# Nanobody design against an HTH cro/C1-type domain-containing protein

The target is an HTH cro/C1-type domain-containing protein from Gammaproteobacteria.

Target sequence: MPNNQHVKRVAKIIGTQVELAKRLGVKPATVNQWVTGVRRVPPIRAVQMEDITDGVVSRIDLCPNFPWQTLEKAG

Starting nanobody, numbered sequentially along its chain: QVQLQESGGGLVEAGGSLRLSCLGSGLTSSIRVNGWFRQAPGKEREFVASIARRSGETNYADSVKGRFTISRDNAKNTVYLQMSSLKPEDTAVYYCAGFSPEEPAVWGQGTQVTVSS

Computed backbone of the complex, before any changes:
Amino acid sequence: MPNNQHVKRVAKIIGTQVELAKRLGVKPATVNQWVTGVRRVPPIRAVQMEDITDGVVSRIDLCPNFPWQTLEKAG
Amino acid sequence: QVQLQESGGGLVEAGGSLRLSCLGSGLTSSIRVNGWFRQAPGKEREFVASIARRSGETNYADSVKGRFTISRDNAKNTVYLQMSSLKPEDTAVYYCAGFSPEEPAVWGQGTQVTVSS
């Protein structure tokens, strides 16, 4: 997976990747894997990161392969 | 066109206090998170504190927790950084930042804080 620059942006806004990991309740290695693209950001984590940045980084940008539009139409 | 301007920097003795202000102008309502960053000579710019516009939730670098407080006055369009128990290692140019869904982030020009030992 390509480097996920959006996770880097979340980390910058709230502090560091270590602080982001604390806020999400995940290990720092997990956040690094998202940043390097080794692991995709799960939809629930994308929602959490959008919330803690007050919408600066959107769930769509963090997890682009999830069908967010389908969920919006259903609601 | 959002502009940010810092003020309140200066020379202060170790153990002292200083309050920085960041005045916003233009389309400041687009800013969702305000932050303070600092850069010492020869070092990379580092995170100091942030505050979310809607929730008021704050975050701090470990090195400043308990000593610095970020706050916002929406009526004055101003973000503050109250610094206390200042140490020589806090010496840096302090920058305020505004983050919005649209890139790039908005940065002020910076204000110098010098803490003498």

Every structure and effect on binding below is a computed prediction, presumably a sensible guess but not a measurement.

Round 1. N59D/S100W underperforms the starting design, the initial template, by a wide margin in silico. In the template, binder N59 in CDR2 lies against target I14 and hydrogen-bonds to target R23, while the backbone of binder S100 in CDR3 bonds to target R9. The variant cannot be placed reliably on the target, so its contacts are unknown and either replacement could be responsible. Both are dropped.

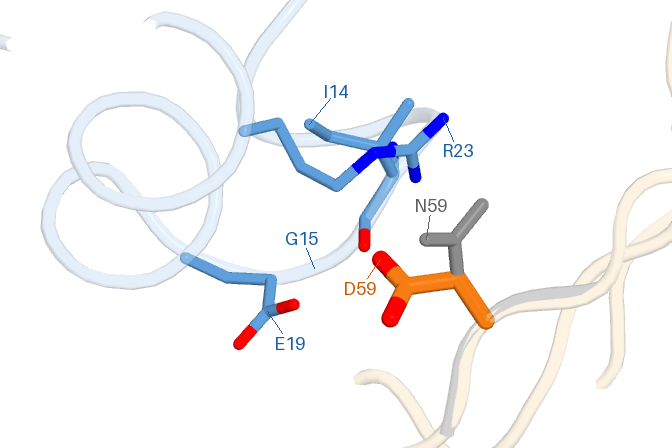
N59D laid onto the template's pose near target I14, G15, E19 and R23, with the old side chain gray, the new one orange and target residues blue. Only one of the repeated predictions is pictured each time, with dashes for its possible hydrogen bonds; only those that persist from model to model count as bonds in the text.

Round 2. R53K/N59D also greatly underperforms in silico and is discarded. Binder R53 in the template hydrogen-bonds to target D54 through its backbone, which lysine could do too, yet no dependable complex emerges. Suspicion falls on the recurring N59D, since a charge beside the nonpolar target I14 may be costly, but that replacement is not tested alone.

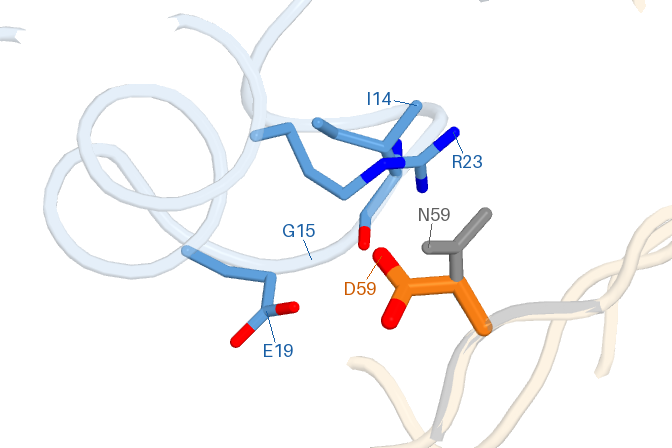
N59D superimposed on the template's pose, with target I14, G15, E19 and R23.

Round 3. With E57S/S100A, the design performs about as well as the template in silico and is not adopted. The salt bridge from binder E57 to target R23 becomes a hydrogen bond from serine, and binder A100 retains the backbone bond to target R9. Binder E103 trades its salt bridge with R9 for a backbone hydrogen bond. Neither salt bridge appears essential.

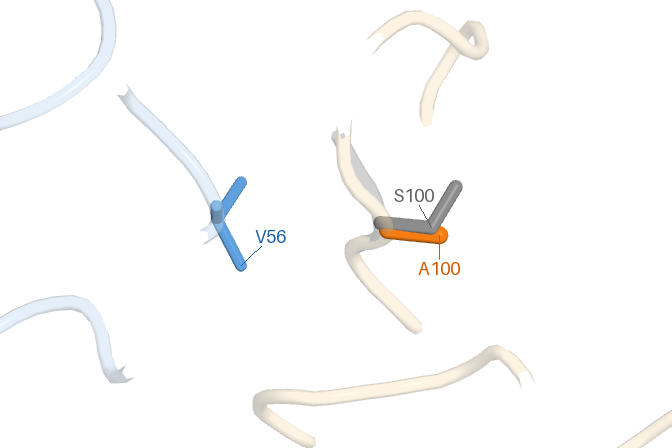
S100A beside target V56.

Round 4. R32K/S55Y underperforms severely in silico, leaving the template in place. Binder R32 in CDR1 originally rests against target D54 and V56 and hydrogen-bonds to the D54 backbone, whereas binder S55 only grazes D54. The variant has no trustworthy binding position. Lysine may be a poor stand-in for arginine's flat guanidinium group, or tyrosine may crowd the site.

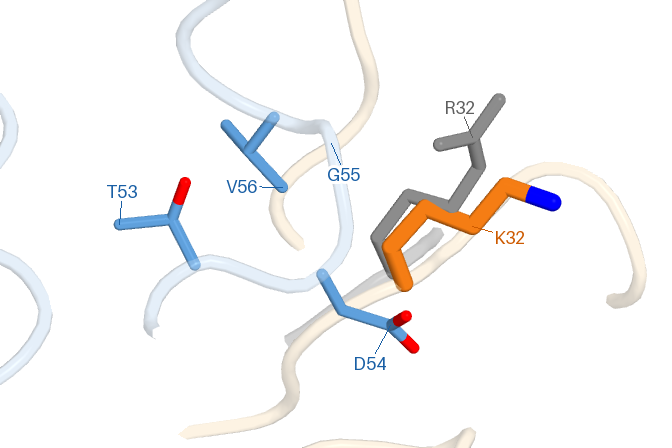
R32K with target T53, D54, G55 and V56.

Round 5. The single replacement V33H underperforms heavily in silico and is rejected. Binder V33 in CDR1 nestles against target I13, T53 and V56, a largely nonpolar patch. With histidine there, the prediction finds no convincing arrangement. A larger, more polar ring probably fits badly in a space that suits a compact hydrophobic side chain.

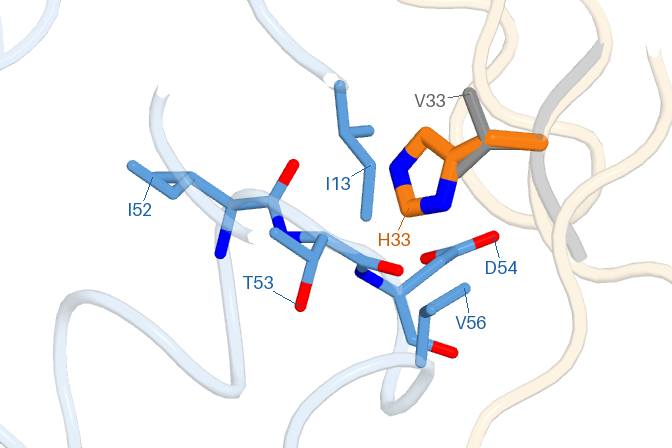
V33H overlaid on the template's pose, among target I13, I52, T53, D54 and V56.

Round 6. R54D/E102H underperforms the template by a long way in silico and is set aside. Binder R54 engages target D54 through a salt bridge, hydrogen bonds and close packing, while binder E102 hardly reaches target R9. The variant's contacts cannot be read with confidence. Facing the target's aspartate with another aspartate is a plausible cause, although E102H may contribute.

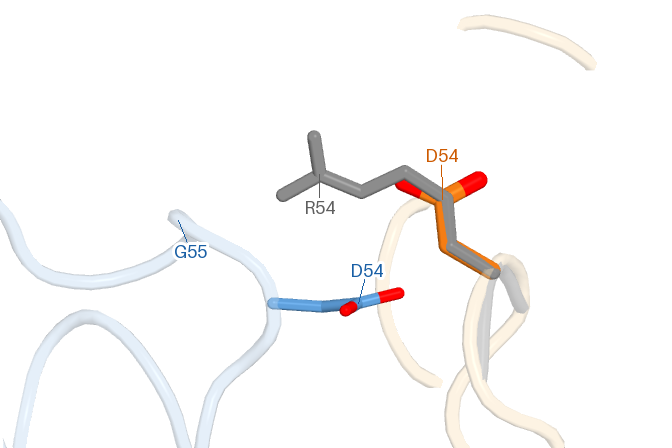
Binder R54D laid onto the template's pose, next to target D54 and G55.

Round 7. The CDR3 pair E102S/E103G underperforms in silico and is not kept. Binder position 102 loses its faint contact with target R9. Binder G103 makes a backbone hydrogen bond to R9 but lacks the glutamate's packing and salt bridge. Because that bridge disappears without an evident penalty in round 3, the cost may come from lost packing or a more flexible loop.

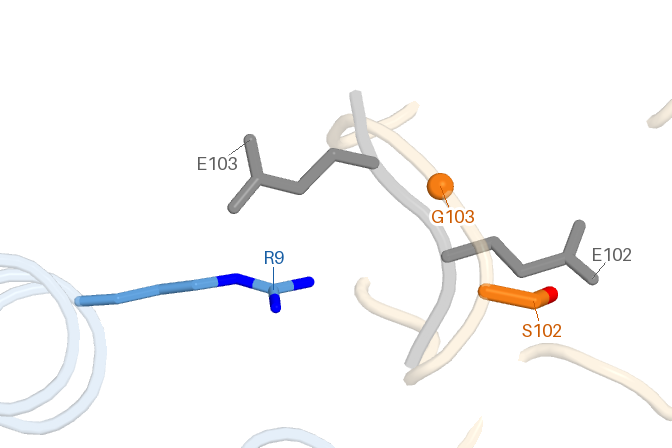
E102S and E103G near target R9.

Round 8. In silico, S50T/S100R underperforms the template, which stays. Binder S50 hydrogen-bonds to the backbone of target I13, whereas threonine merely brushes that residue. Binder R100 keeps the backbone bond to target R9, and binder E103 again swaps its salt bridge for a backbone bond. Binder F37 and N59 lose their packing against target K12 and I14, respectively. Threonine's extra methyl group may disturb a close fit, though a new positive charge near R9 could also matter.

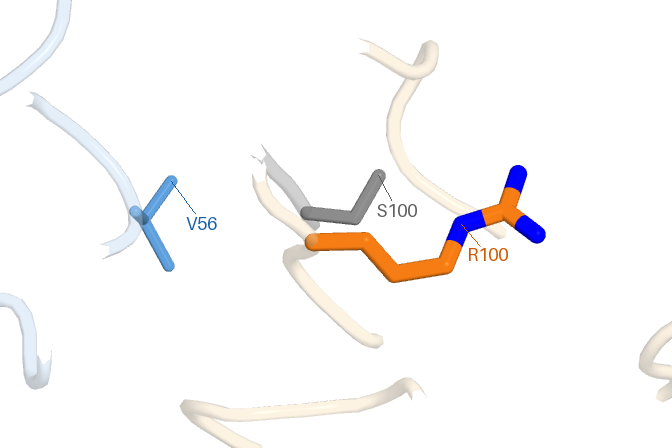
S100R shown with target V56.

Round 9. S100Q alone is on a par with the template in silico and is not carried forward. The backbone hydrogen bond to target R9 survives, and binder E103 makes the same swap as before. Binder position 100 seems to work mainly through its backbone, which would explain why it accepts a longer, neutral side chain.

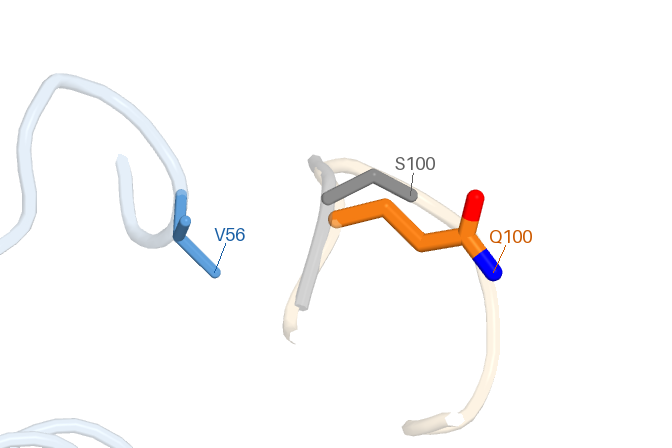
S100Q next to target V56.

Round 10. S50M/R54A underperforms drastically in silico and is dropped. Methionine has no hydroxyl to reproduce binder S50's bond to the backbone of target I13, and alanine cannot form binder R54's salt bridge with target D54. No reliable complex is predicted, and the two chemical losses cannot be weighed separately.

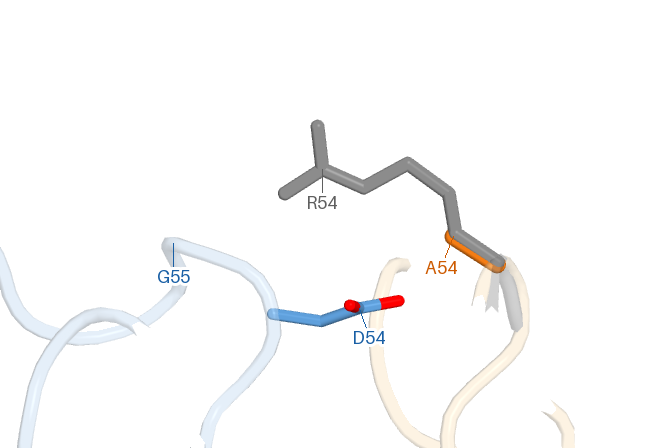
Binder R54A superimposed on the template's pose, with target D54 and G55.

Round 11. The variant F99L/S100F underperforms by a large margin in silico, so the template is unchanged. The ring of binder F99 covers target I13 and V56 in the template, beside the backbone bond from binder S100 to target R9. The variant's placement is too uncertain to interpret. Leucine may cover the surface less well, or a ring at position 100 may be awkward, as round 1 also allows.

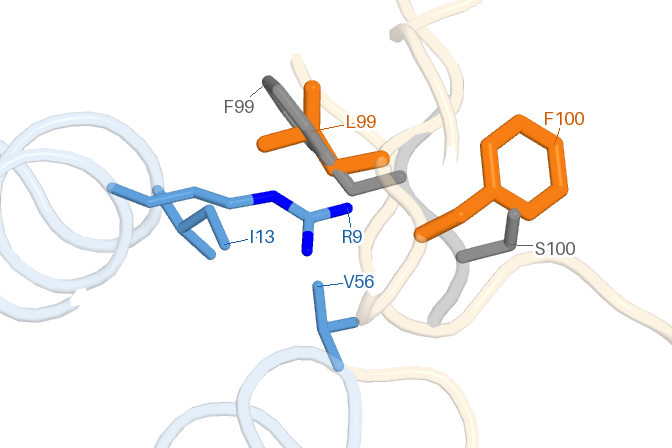
F99L and S100F overlaid on the template's pose, near target R9, I13 and V56.

Round 12. A52F outperforms the template in silico and takes its place. Binder A52 in CDR2 touches only target D54, whereas phenylalanine reaches target I13, I14, I52 and T53 as well. The ring appears to fill a mostly hydrophobic space that alanine leaves open. Elsewhere, binder F99 gains contact with target K12, and binder D62 no longer lies near the like-charged target E19. Binder V33 loses its contact with target T53 and binder R54 its backbone bond to target D54, apparently an affordable price.

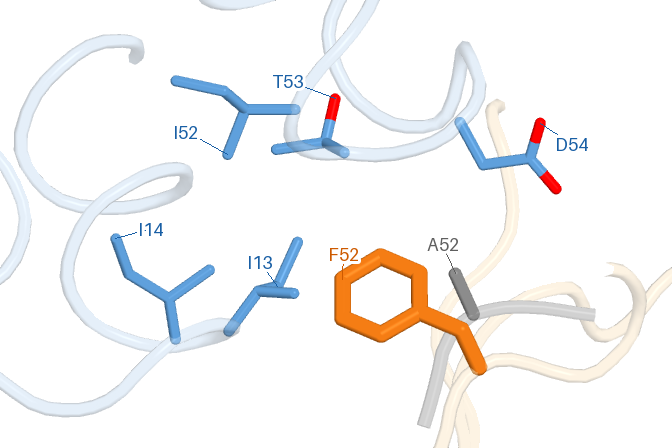
Binder A52F among target I13, I14, I52, T53 and D54.

Round 13. Added to A52F, R53I/S100A outperforms in silico, and both replacements join the template. Binder position 53 has no stable target contact just before or after the change. Binder S100 by now only skims target R9 and V56, and alanine restores the backbone bond to R9. Binder P101 settles against target V56, while binder E103 exchanges its packing and salt bridge with R9 for a backbone bond. CDR3 may be better seated, but S100A is part of a neutral pair in round 3, so an indirect benefit from R53I remains possible.

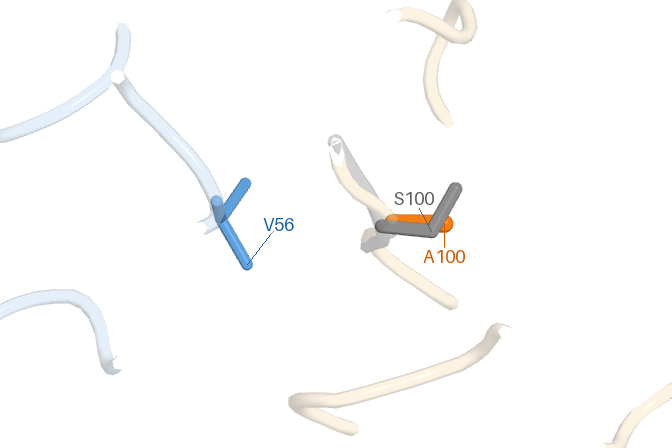
S100A in the vicinity of target V56.

Round 14. F52M underperforms in silico, and phenylalanine is retained. Where the binder's ring spans target I13, I14, I52, T53 and D54, methionine holds only T53. Binder F99 also loses target K12, although binder R32 gains packing against target D54. Hydrophobic character alone seems insufficient here, since a flexible chain does not cover what a broad, rigid ring can.

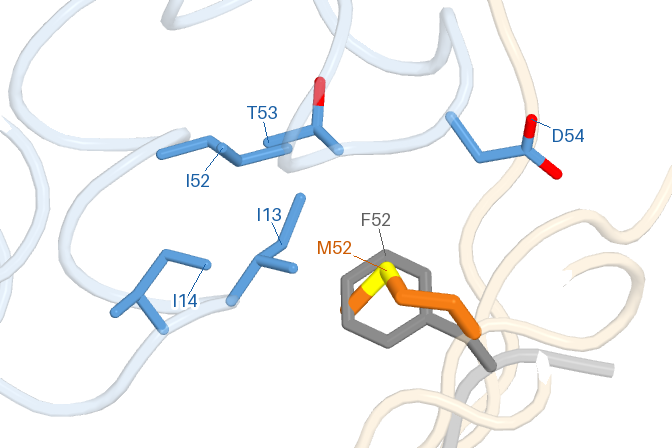
Binder F52M with target I13, I14, I52, T53 and D54.

Round 15. The pair E102G/A105T outperforms in silico and becomes the template. Both before and after, binder position 102 makes only glancing contact with target V56, as does binder position 105 with target R9. The contacts do not explain the gain. Removing a negative charge or altering the shape of CDR3 might help, but neither replacement can be credited alone.

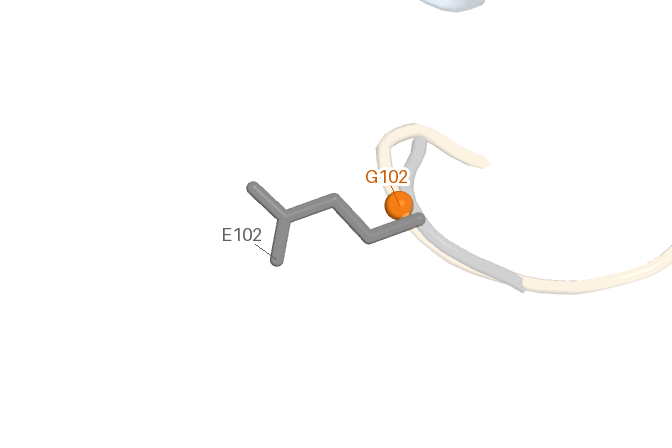
E102G, with no target residue close enough to be drawn.

Round 16. F99L/P101V underperforms sharply in silico and is discarded. Binder L99 still meets target I13 and V56 but gives up K12, and binder V101 keeps target G55 but gives up V56. Framework residue F37 also leaves target K12. New contacts from binder R32 to target D54 and from binder T105 to target R9 do not compensate. Both variants containing F99L fare very poorly, suggesting that the ring matters, though losing proline's rigidity could contribute here.

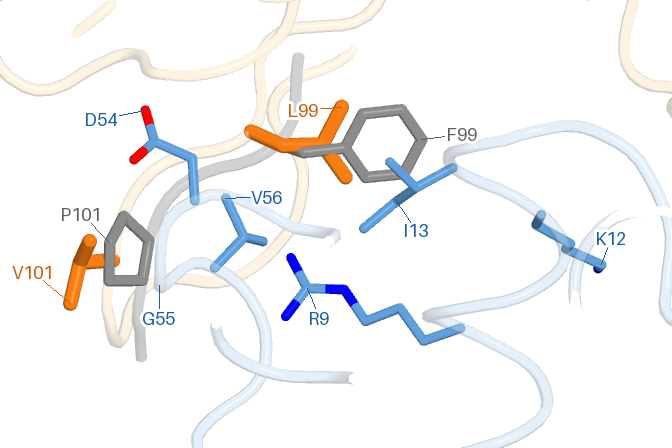
F99L and P101V with target R9, K12, I13, D54, G55 and V56.

Round 17. E57D comes out roughly level with the template in silico, and glutamate stays. Shortening this binder side chain removes the salt bridge with target R23 and leaves no persistent contact. Together with round 3, this suggests that the bridge adds little predicted affinity, as is common for charge pairs that compete with water.

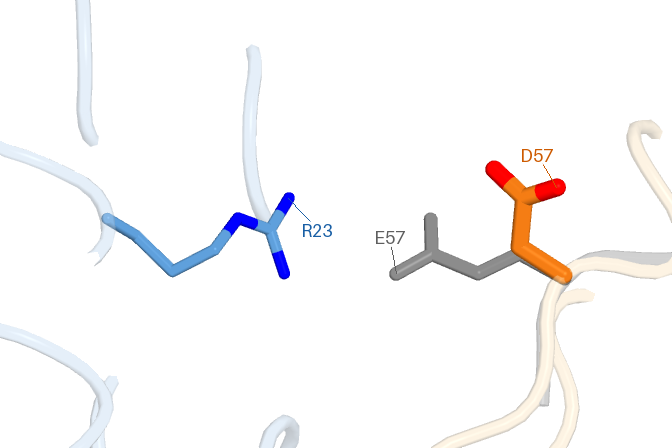
E57D and target R23.

Round 18. R54L/G102D underperforms the template in silico and is not adopted. Leucine at binder position 54 gives up the salt bridge and scarcely meets target D54. At binder position 102, a glycine that grazes target V56 becomes an aspartate close to the like-charged target D61, and binder P101 loses contact with target G55. Lost attraction and new repulsion are both reasonable explanations.

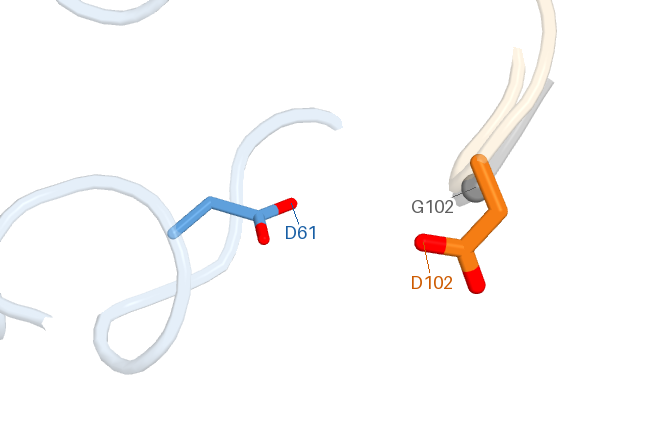
G102D near target D61.

The best design overall is the template from round 15. It carries A52F/R53I/S100A/E102G/A105T, far outperforms the starting design in silico, and has a confidently predicted interface.

Final sequence: QVQLQESGGGLVEAGGSLRLSCLGSGLTSSIRVNGWFRQAPGKEREFVASIFIRSGETNYADSVKGRFTISRDNAKNTVYLQMSSLKPEDTAVYYCAGFAPGEPTVWGQGTQVTVSS

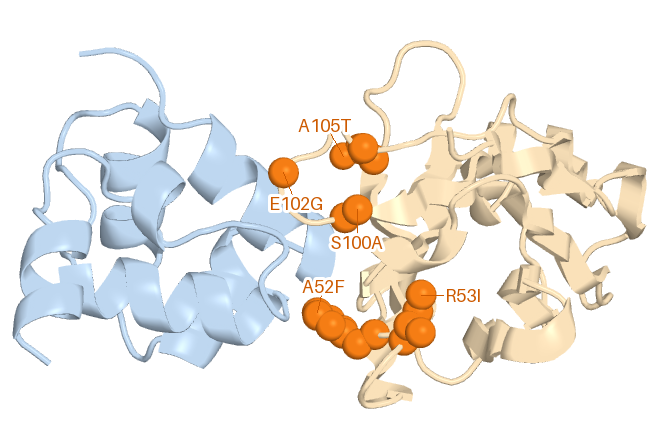
The whole final complex, with the target pale blue, the binder pale orange and the side chains that differ from the start as orange spheres.

The predictions favor a binder that covers the target's hydrophobic patch around I13, I14 and V56 with closely fitting side chains. The clearest evidence is for phenylalanine at binder position 52, which does better than alanine or methionine, and for compact valine over histidine at position 33. Binder F99 and P101 extend the cover from target K12 to G55 and V56, although their replacements are tested only in pairs. Framework residues F37 and F47, never varied, lie against target K12 and against target I14 and G15, respectively.

Around this patch, the favored designs keep specific polar partners: binder R32 and R54 for target D54, the small hydroxyl-bearing S50 for the backbone of target I13, and neutral N59 for target I14 and R23. Target R9 appears adequately served by the CDR3 backbone, and the salt bridges from binder E57 and E103 look dispensable. Binder I53, A100, G102 and T105 belong to favored pairs, but their individual contributions are unresolved.

The predictions argue against histidine at binder position 33 and against giving up the ring at 52. More tentatively, because the evidence comes from paired replacements, they disfavor replacing binder R32, R54, F99 or P101, enlarging S50, and placing aspartate at 59 or 102, an aromatic residue or arginine at 100, or glycine at 103.